# Nanobody substitutions at an acidic and aromatic patch of a TPM domain

How does a binder grip a surface where carboxylates sit beside aromatic rings and exposed backbone? Covering the rings can be favorable, but the polar groups next to them need partners to replace the water they lose. That was the problem posed by this site on a TPM domain-containing protein from Moraxellaceae.

Target sequence: MRHIPQKSLSRLFRQLIFVPYLHNRWLSGELKMTLSKRIAQAERGHRGEIRLIIENHLPIGIAYDKDCHGRALQLFGEYGVWDTAHNTGVLIYVNLCEHDLQIIADRGIDAHACDNWQSLCQNTLIYFKKGEMADGLEWLIGEIGRLLNQYFPCDDVSGNELPDAVVYLK

Starting nanobody: EVQLVESGGGVVQPGGSLRLSCVASRITSSLKQMAWYRQTPGNQRDWLATIKKSGNTFYADSVKGRFTVSRDNAKNTVYLQMNSLRPEDTALYYCRDIEYDYWGQGTLVTVSS

All structures and outcomes here were computed predictions, not laboratory measurements.

In the starting model, binder Y37 and R96 engaged target E78, while binder W47 lay along the same helix at Q74, G77 and E78. Binder Q33 and I98 contacted target Y79, and the nanobody's CDR2 covered the adjoining target loop around W82 and D83. Each variant was built on, and compared with, the current lead, meaning the best design up to that point.

## T to S at position 50

Binder T50, in CDR2, hydrogen-bonded to the backbone of target E78 and rested against W82. Replacing it with serine was predicted to weaken binding. S50 kept the hydrogen bond but lost the ring contact, suggesting that threonine's methyl group supplied useful packing. The starting design remained the current lead.

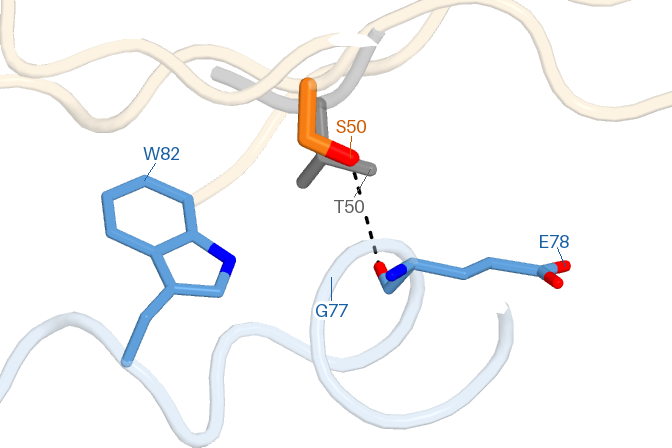
T to S at position 50, with the old side chain in gray, the new one in orange, and target G77, E78 and W82 in blue. Throughout, dashed lines are the polar contacts of just the one model drawn; the text goes by what most predictions agree on, which may be fewer bonds.

## T to M at position 50 and T to D at position 57

This variant put methionine where binder T50 had met target E78 and W82, and aspartate where binder T57 had grazed W82. The pair was predicted to be very harmful. No reliable pose emerged, so new contacts could not be assigned. Methionine is larger and has no hydroxyl, a plausible mismatch, but the added negative charge may also have mattered.

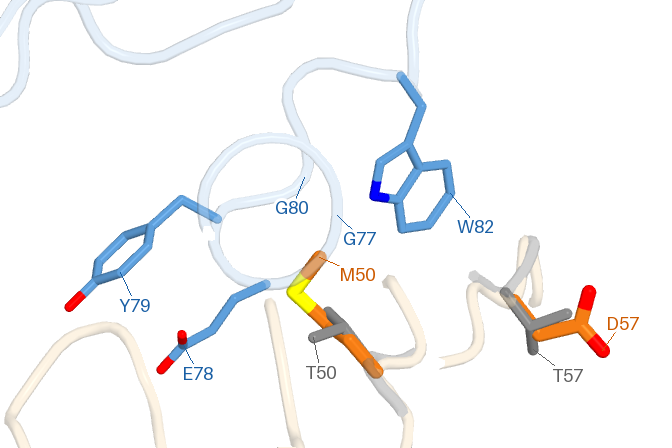
T to M at position 50 and T to D at position 57, laid onto the earlier design's pose near target G77 to G80 and W82.

## F to I at position 58

The ring of binder F58, in CDR2, lay against target G77 and W82. With isoleucine there, binding was predicted to weaken. I58 reached the same two residues, so the contacts alone did not explain the result. A side chain branched close to its backbone may have fitted this surface less closely.

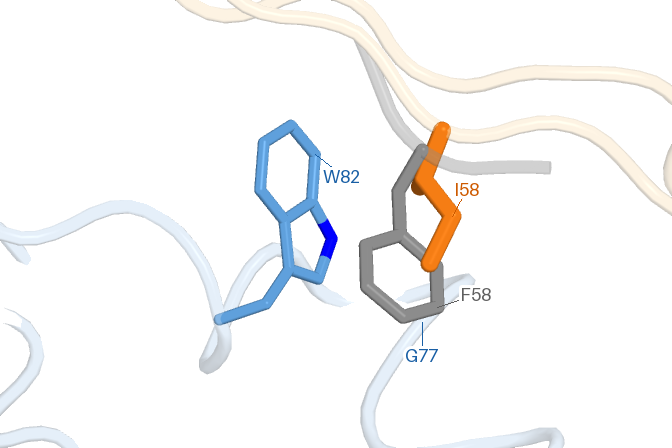
F to I at position 58, beside target G77 and W82.

## N to Y at position 56 and F to Y at position 58

Tyrosines replaced two CDR2 residues: N56, which touched target W82 and hydrogen-bonded to D83, and F58, which covered target G77 and W82. Together they were predicted to weaken binding greatly. The binder could no longer be placed with confidence. Crowding around W82 was one possibility, though this variant could not separate the substitutions.

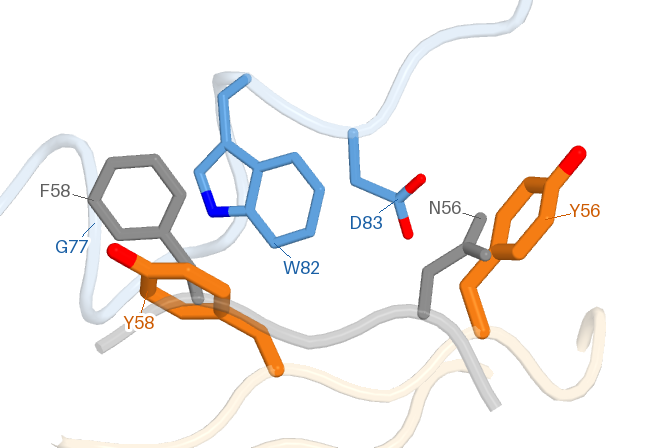
N to Y at position 56 and F to Y at position 58, with target G77, W82 and D83.

## F to L at position 58 and R to D at position 96

Leucine took the place of binder F58, over target G77 and W82, and aspartate replaced CDR3 residue R96, the salt-bridge partner of target E78. Predicted binding fell sharply, and the model offered no dependable arrangement. The charge reversal was a reasonable suspect, since it would set one carboxylate near another, but it was not tested alone.

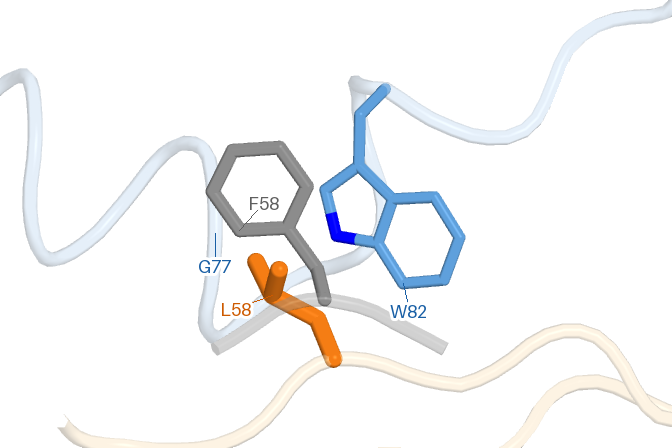
F to L at position 58, shown with target G77 and W82.

## N to Q at position 56 and T to I at position 57

Binder N56, which engaged target W82 and D83, was lengthened to glutamine, while T57, at the edge of the same ring, became isoleucine. This combination was predicted to be harmful. Both new residues only brushed W82, and the hydrogen bond from position 56 disappeared. Binder Q33 gained one to D83, but binder K52 lost its packing against target G80. The extra methylene may have put the amide out of register.

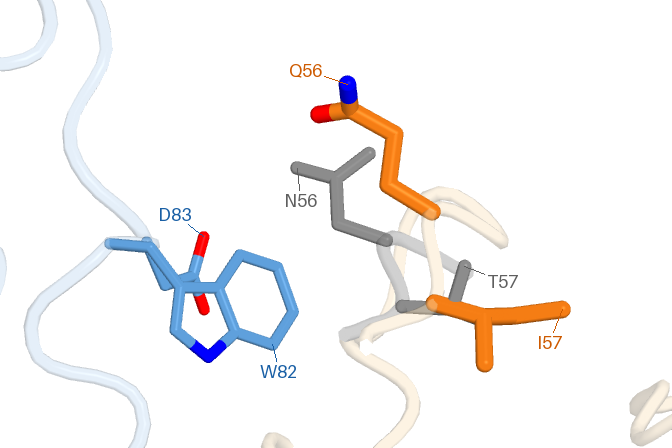
N to Q at position 56 and T to I at position 57, near target W82 and D83.

## T to E at position 50

Glutamate replaced binder T50, whose partners were the target's E78 backbone and W82. The substitution was predicted to weaken binding. The nanobody adopted a different pose, with E50 against target P163 and hydrogen-bonded to the D164 backbone, close to that residue's own negative charge. The shift suggested that the original location accommodated a long, acidic side chain poorly.

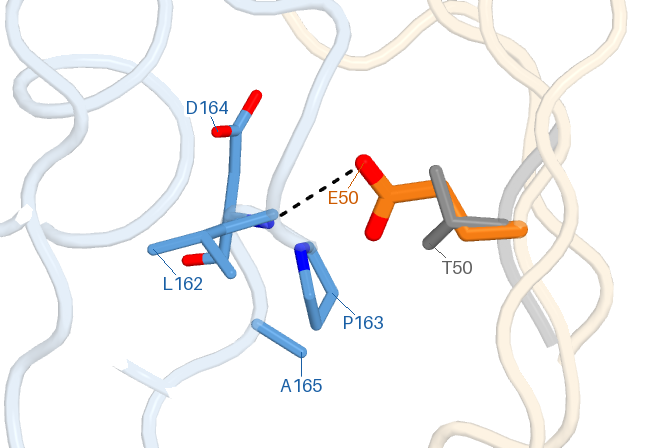
T to E at position 50, with the old binder laid onto the new pose beside target L162 to A165.

## S to R at position 54

Binder S54, a CDR2 residue in marginal contact with target D83, became arginine. The change was predicted to be harmless, leaving binding about the same, and was not carried forward. R54 did form a salt bridge with D83. The cost of desolvating and ordering a flexible side chain may have cancelled the attraction.

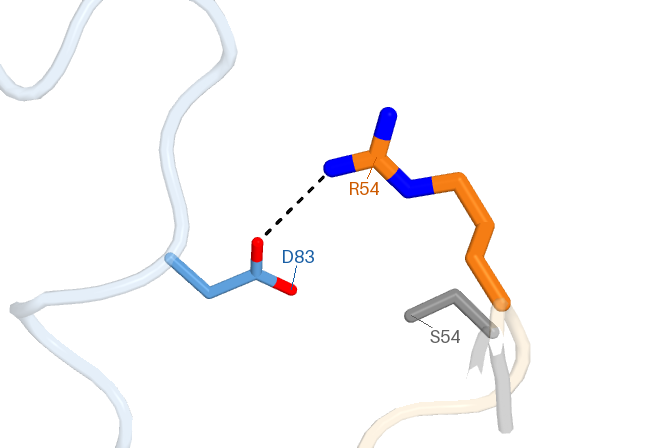
S to R at position 54, next to target D83.

## S to K at position 54 and F to L at position 58

Here lysine replaced binder S54, on the fringe of target D83, and leucine replaced binder F58, over G77 and W82. Weaker binding was predicted. K54 found no lasting partner, L58 retained both contacts, and binder K52 gained a hydrogen bond to the D83 backbone. These contacts gave no clear explanation, although leucine may have fitted less well than the ring.

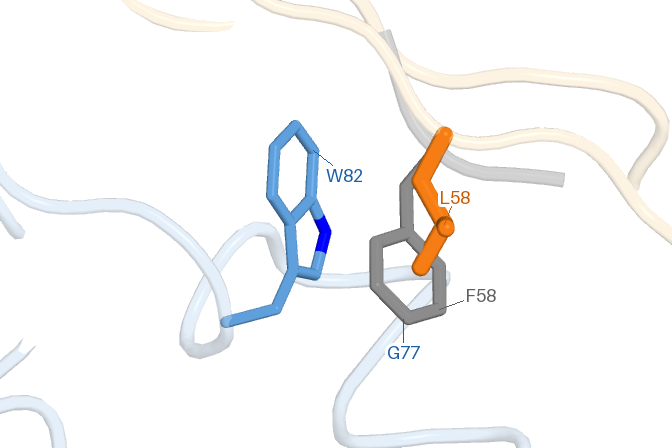
F to L at position 58, alongside target G77 and W82.

## N to Y at position 56

This time tyrosine alone replaced binder N56, the neighbor of target W82 and D83. It was predicted to be very harmful, and no trustworthy pose was found. This substitution was therefore sufficient to produce a loss like that of the earlier double-tyrosine variant, perhaps because the ring could not fit where the small amide had.

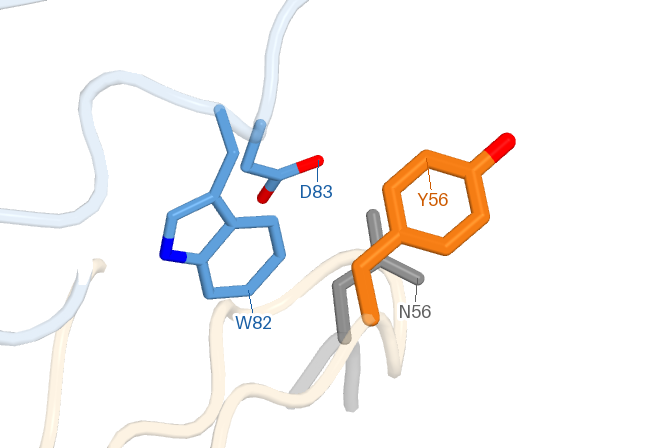
N to Y at position 56, with target W82 and D83.

## F to W at position 58 and R to D at position 96

Binder F58, over target G77 and W82, was enlarged to tryptophan, and binder R96, paired with target E78, became aspartate. The variant was predicted to weaken binding. W58 kept the old contacts and also reached target F76 and R107, while D96 had no stable partner. The broader packing apparently did not make up for the missing salt bridge.

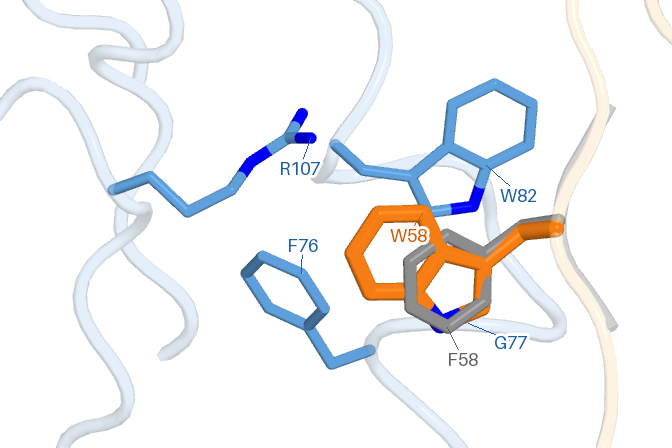
F to W at position 58, among target F76, G77, W82 and R107.

## N to V at position 56

Valine replaced binder N56, which both contacted target W82 and hydrogen-bonded to D83. A large loss of binding was predicted. V56 still met W82 but could not make the side-chain hydrogen bond. Because valine is close to asparagine in size, the result pointed to polarity or branching more than bulk.

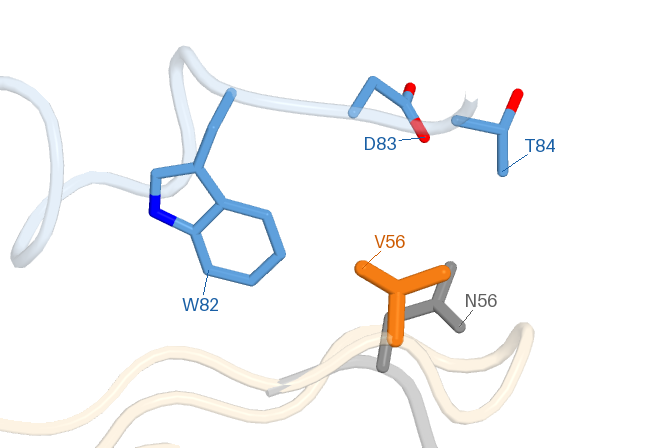
N to V at position 56, near target W82, D83 and T84.

## F to R at position 58 and I to F at position 98

Arginine replaced binder F58, against target G77 and W82, and phenylalanine replaced CDR3 residue I98, against target Y79. The pair was predicted to strengthen binding, and this variant became the current lead.

R58 preserved both contacts, plausibly because its long chain and flat guanidinium group can lie along a ring. F98 touched target E78 as well as Y79. Wider coverage of the helix may have helped, but neither substitution could be credited separately.

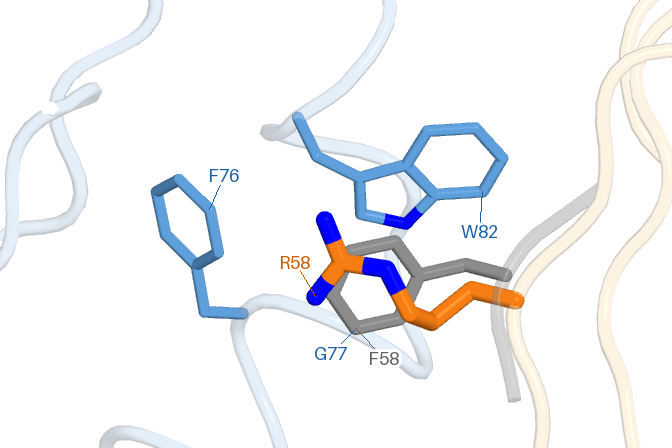
F to R at position 58, with target F76, G77 and W82.

## K to S at position 32 and N to G at position 56

In the lead now carrying R58 and F98, serine replaced CDR1 residue K32, which skimmed target N160, and glycine replaced N56, the partner of target W82 and D83. The substitutions were predicted to be harmful. S32 made no persistent contact, and G56 only grazed W82 and D83. Binder K52 also lost its packing and backbone hydrogen bond with target G80, suggesting that CDR2 sat more loosely.

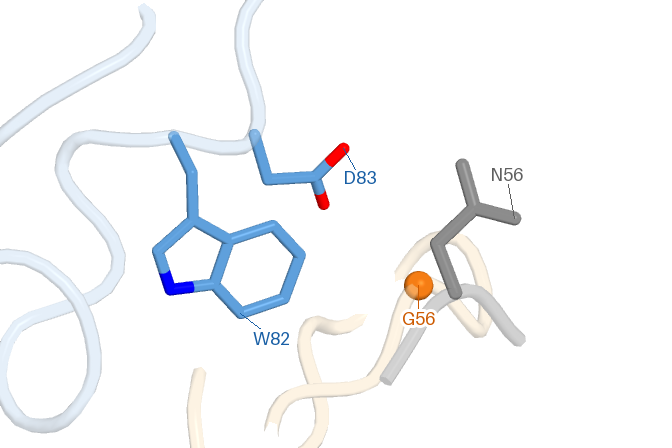
N to G at position 56, beside target W82 and D83.

## N to L at position 56 and T to I at position 57

Leucine and isoleucine replaced binder N56, which engaged target W82 and D83, and T57, which lightly touched W82. Binding was predicted to be weaker than for the current lead. L56 contacted target T84 instead, while I57 remained peripheral. Giving up asparagine's two partners probably cost more than the new contact returned.

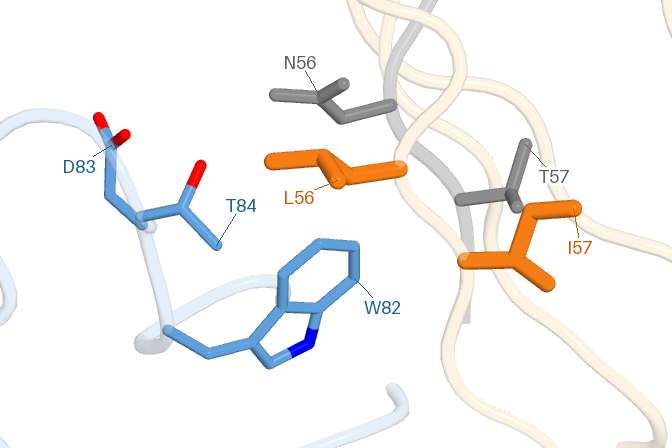
N to L at position 56 and T to I at position 57, with target W82, D83 and T84.

## T to S at position 50 and N to R at position 56

Binder T50 and N56 both rested against target W82, hydrogen-bonding to the E78 backbone and to D83, respectively. Changing them to serine and arginine was predicted to weaken binding severely. The complex had no convincing pose. Serine alone had been unfavorable in the starting design, and arginine may have been too long despite having a charge complementary to D83.

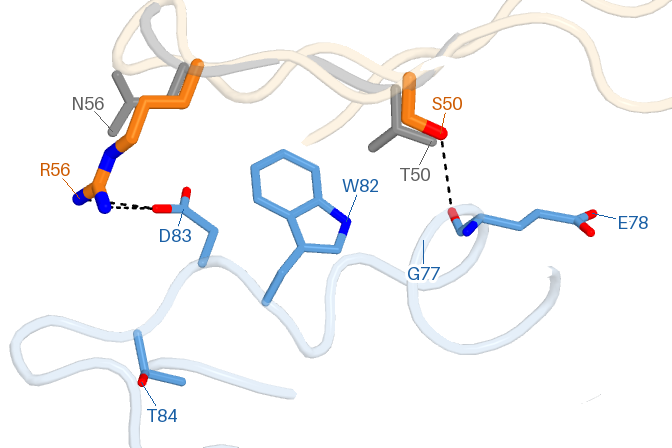
T to S at position 50 and N to R at position 56, near target E78, W82 and D83.

## K to N at position 52

In the current lead, CDR2 residue K52 hydrogen-bonded to the backbone of target G80 and lay across G80, W82 and D83. Asparagine there was predicted to be helpful and was carried forward.

N52 stayed against W82 and D83 and hydrogen-bonded to the latter. Binder Q33 also rearranged, trading its bond to the target Y79 backbone for bonds to the G80 backbone and D83. The shorter residue may have allowed a better polar network, even without a positive charge.

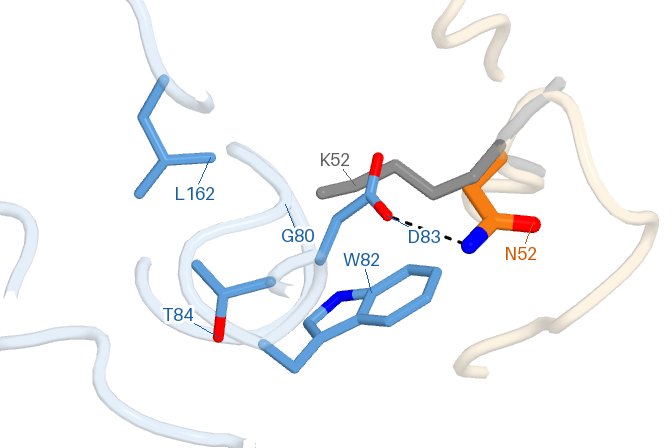
K to N at position 52, among target G80, W82, D83, T84 and L162.

## Q to R at position 33 and Y to S at position 100

CDR1 residue Q33, now touching target D83 and hydrogen-bonded to it and to the G80 backbone, became arginine. CDR3 residue Y100, which had no consistent target contact, became serine. The variant was predicted to strengthen binding and took over as the current lead.

R33 gave up the G80 bond but lay against D83 in a salt bridge, while S100 stayed uninvolved. The charge pairing was the most visible explanation, although an indirect effect of serine could not be excluded.

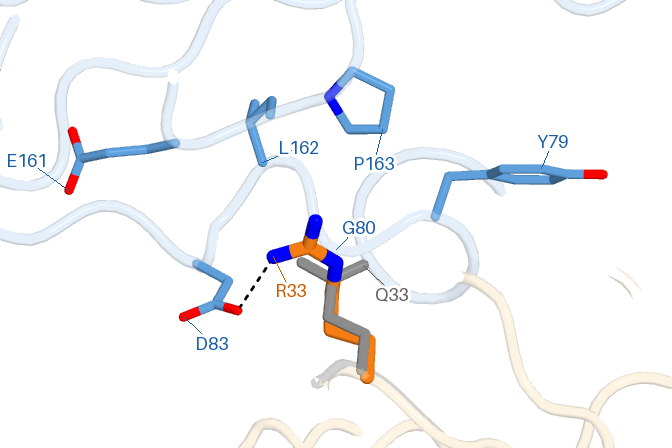
Q to R at position 33, with target Y79, G80, D83 and E161 to P163.

## The design with substitutions at positions 33, 52, 58, 98 and 100

Best overall sequence: EVQLVESGGGVVQPGGSLRLSCVASRITSSLKRMAWYRQTPGNQRDWLATINKSGNTRYADSVKGRFTVSRDNAKNTVYLQMNSLRPEDTALYYCRDFESDYWGQGTLVTVSS

This nanobody carried R33, N52, R58, F98 and S100. It was predicted to bind far better than the starting design, with a confidently modelled interface. Its framework residue D61 formed a salt bridge with target K66, while binder R58 sat near the like charge of target R107, a possible liability.

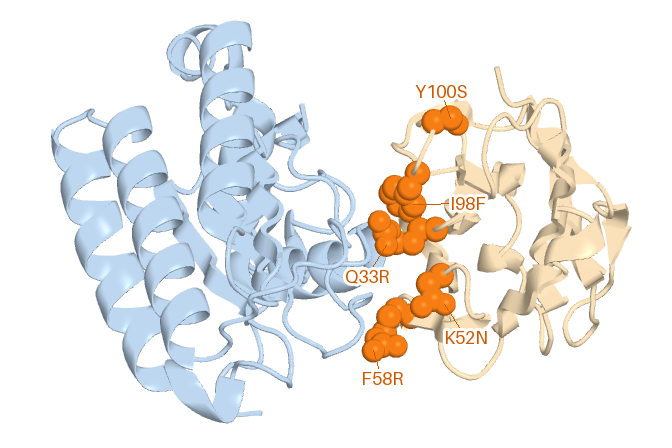
The whole final complex, with the target in pale blue, the binder in pale orange and the side chains that differ from the start as orange spheres.

## What this target wants from a binder

Along the target helix, the predictions favored aromatic cover from binder Y37, W47 and F98, with Y37 and R96 providing polar partners for target E78. At the target's W82 and D83 loop, they favored compact polar binder residues: threonine at 50 and asparagine at 52 and 56. Every variant replacing N56 fared worse, although the final model retained only its W82 contact, so shape may have mattered alongside hydrogen bonding.

Arginine was favored at binder position 33, facing target D83, and at 58, across target G77 and W82, though each arrived with a second substitution. Extra positive charge was not enough in itself, as the salt bridge from position 54 brought no predicted gain.

The predictions argued against trimming or enlarging binder T50, putting bulky or hydrophobic residues at 56, using isoleucine at 58 and, on the evidence of paired substitutions, placing an acid at 96.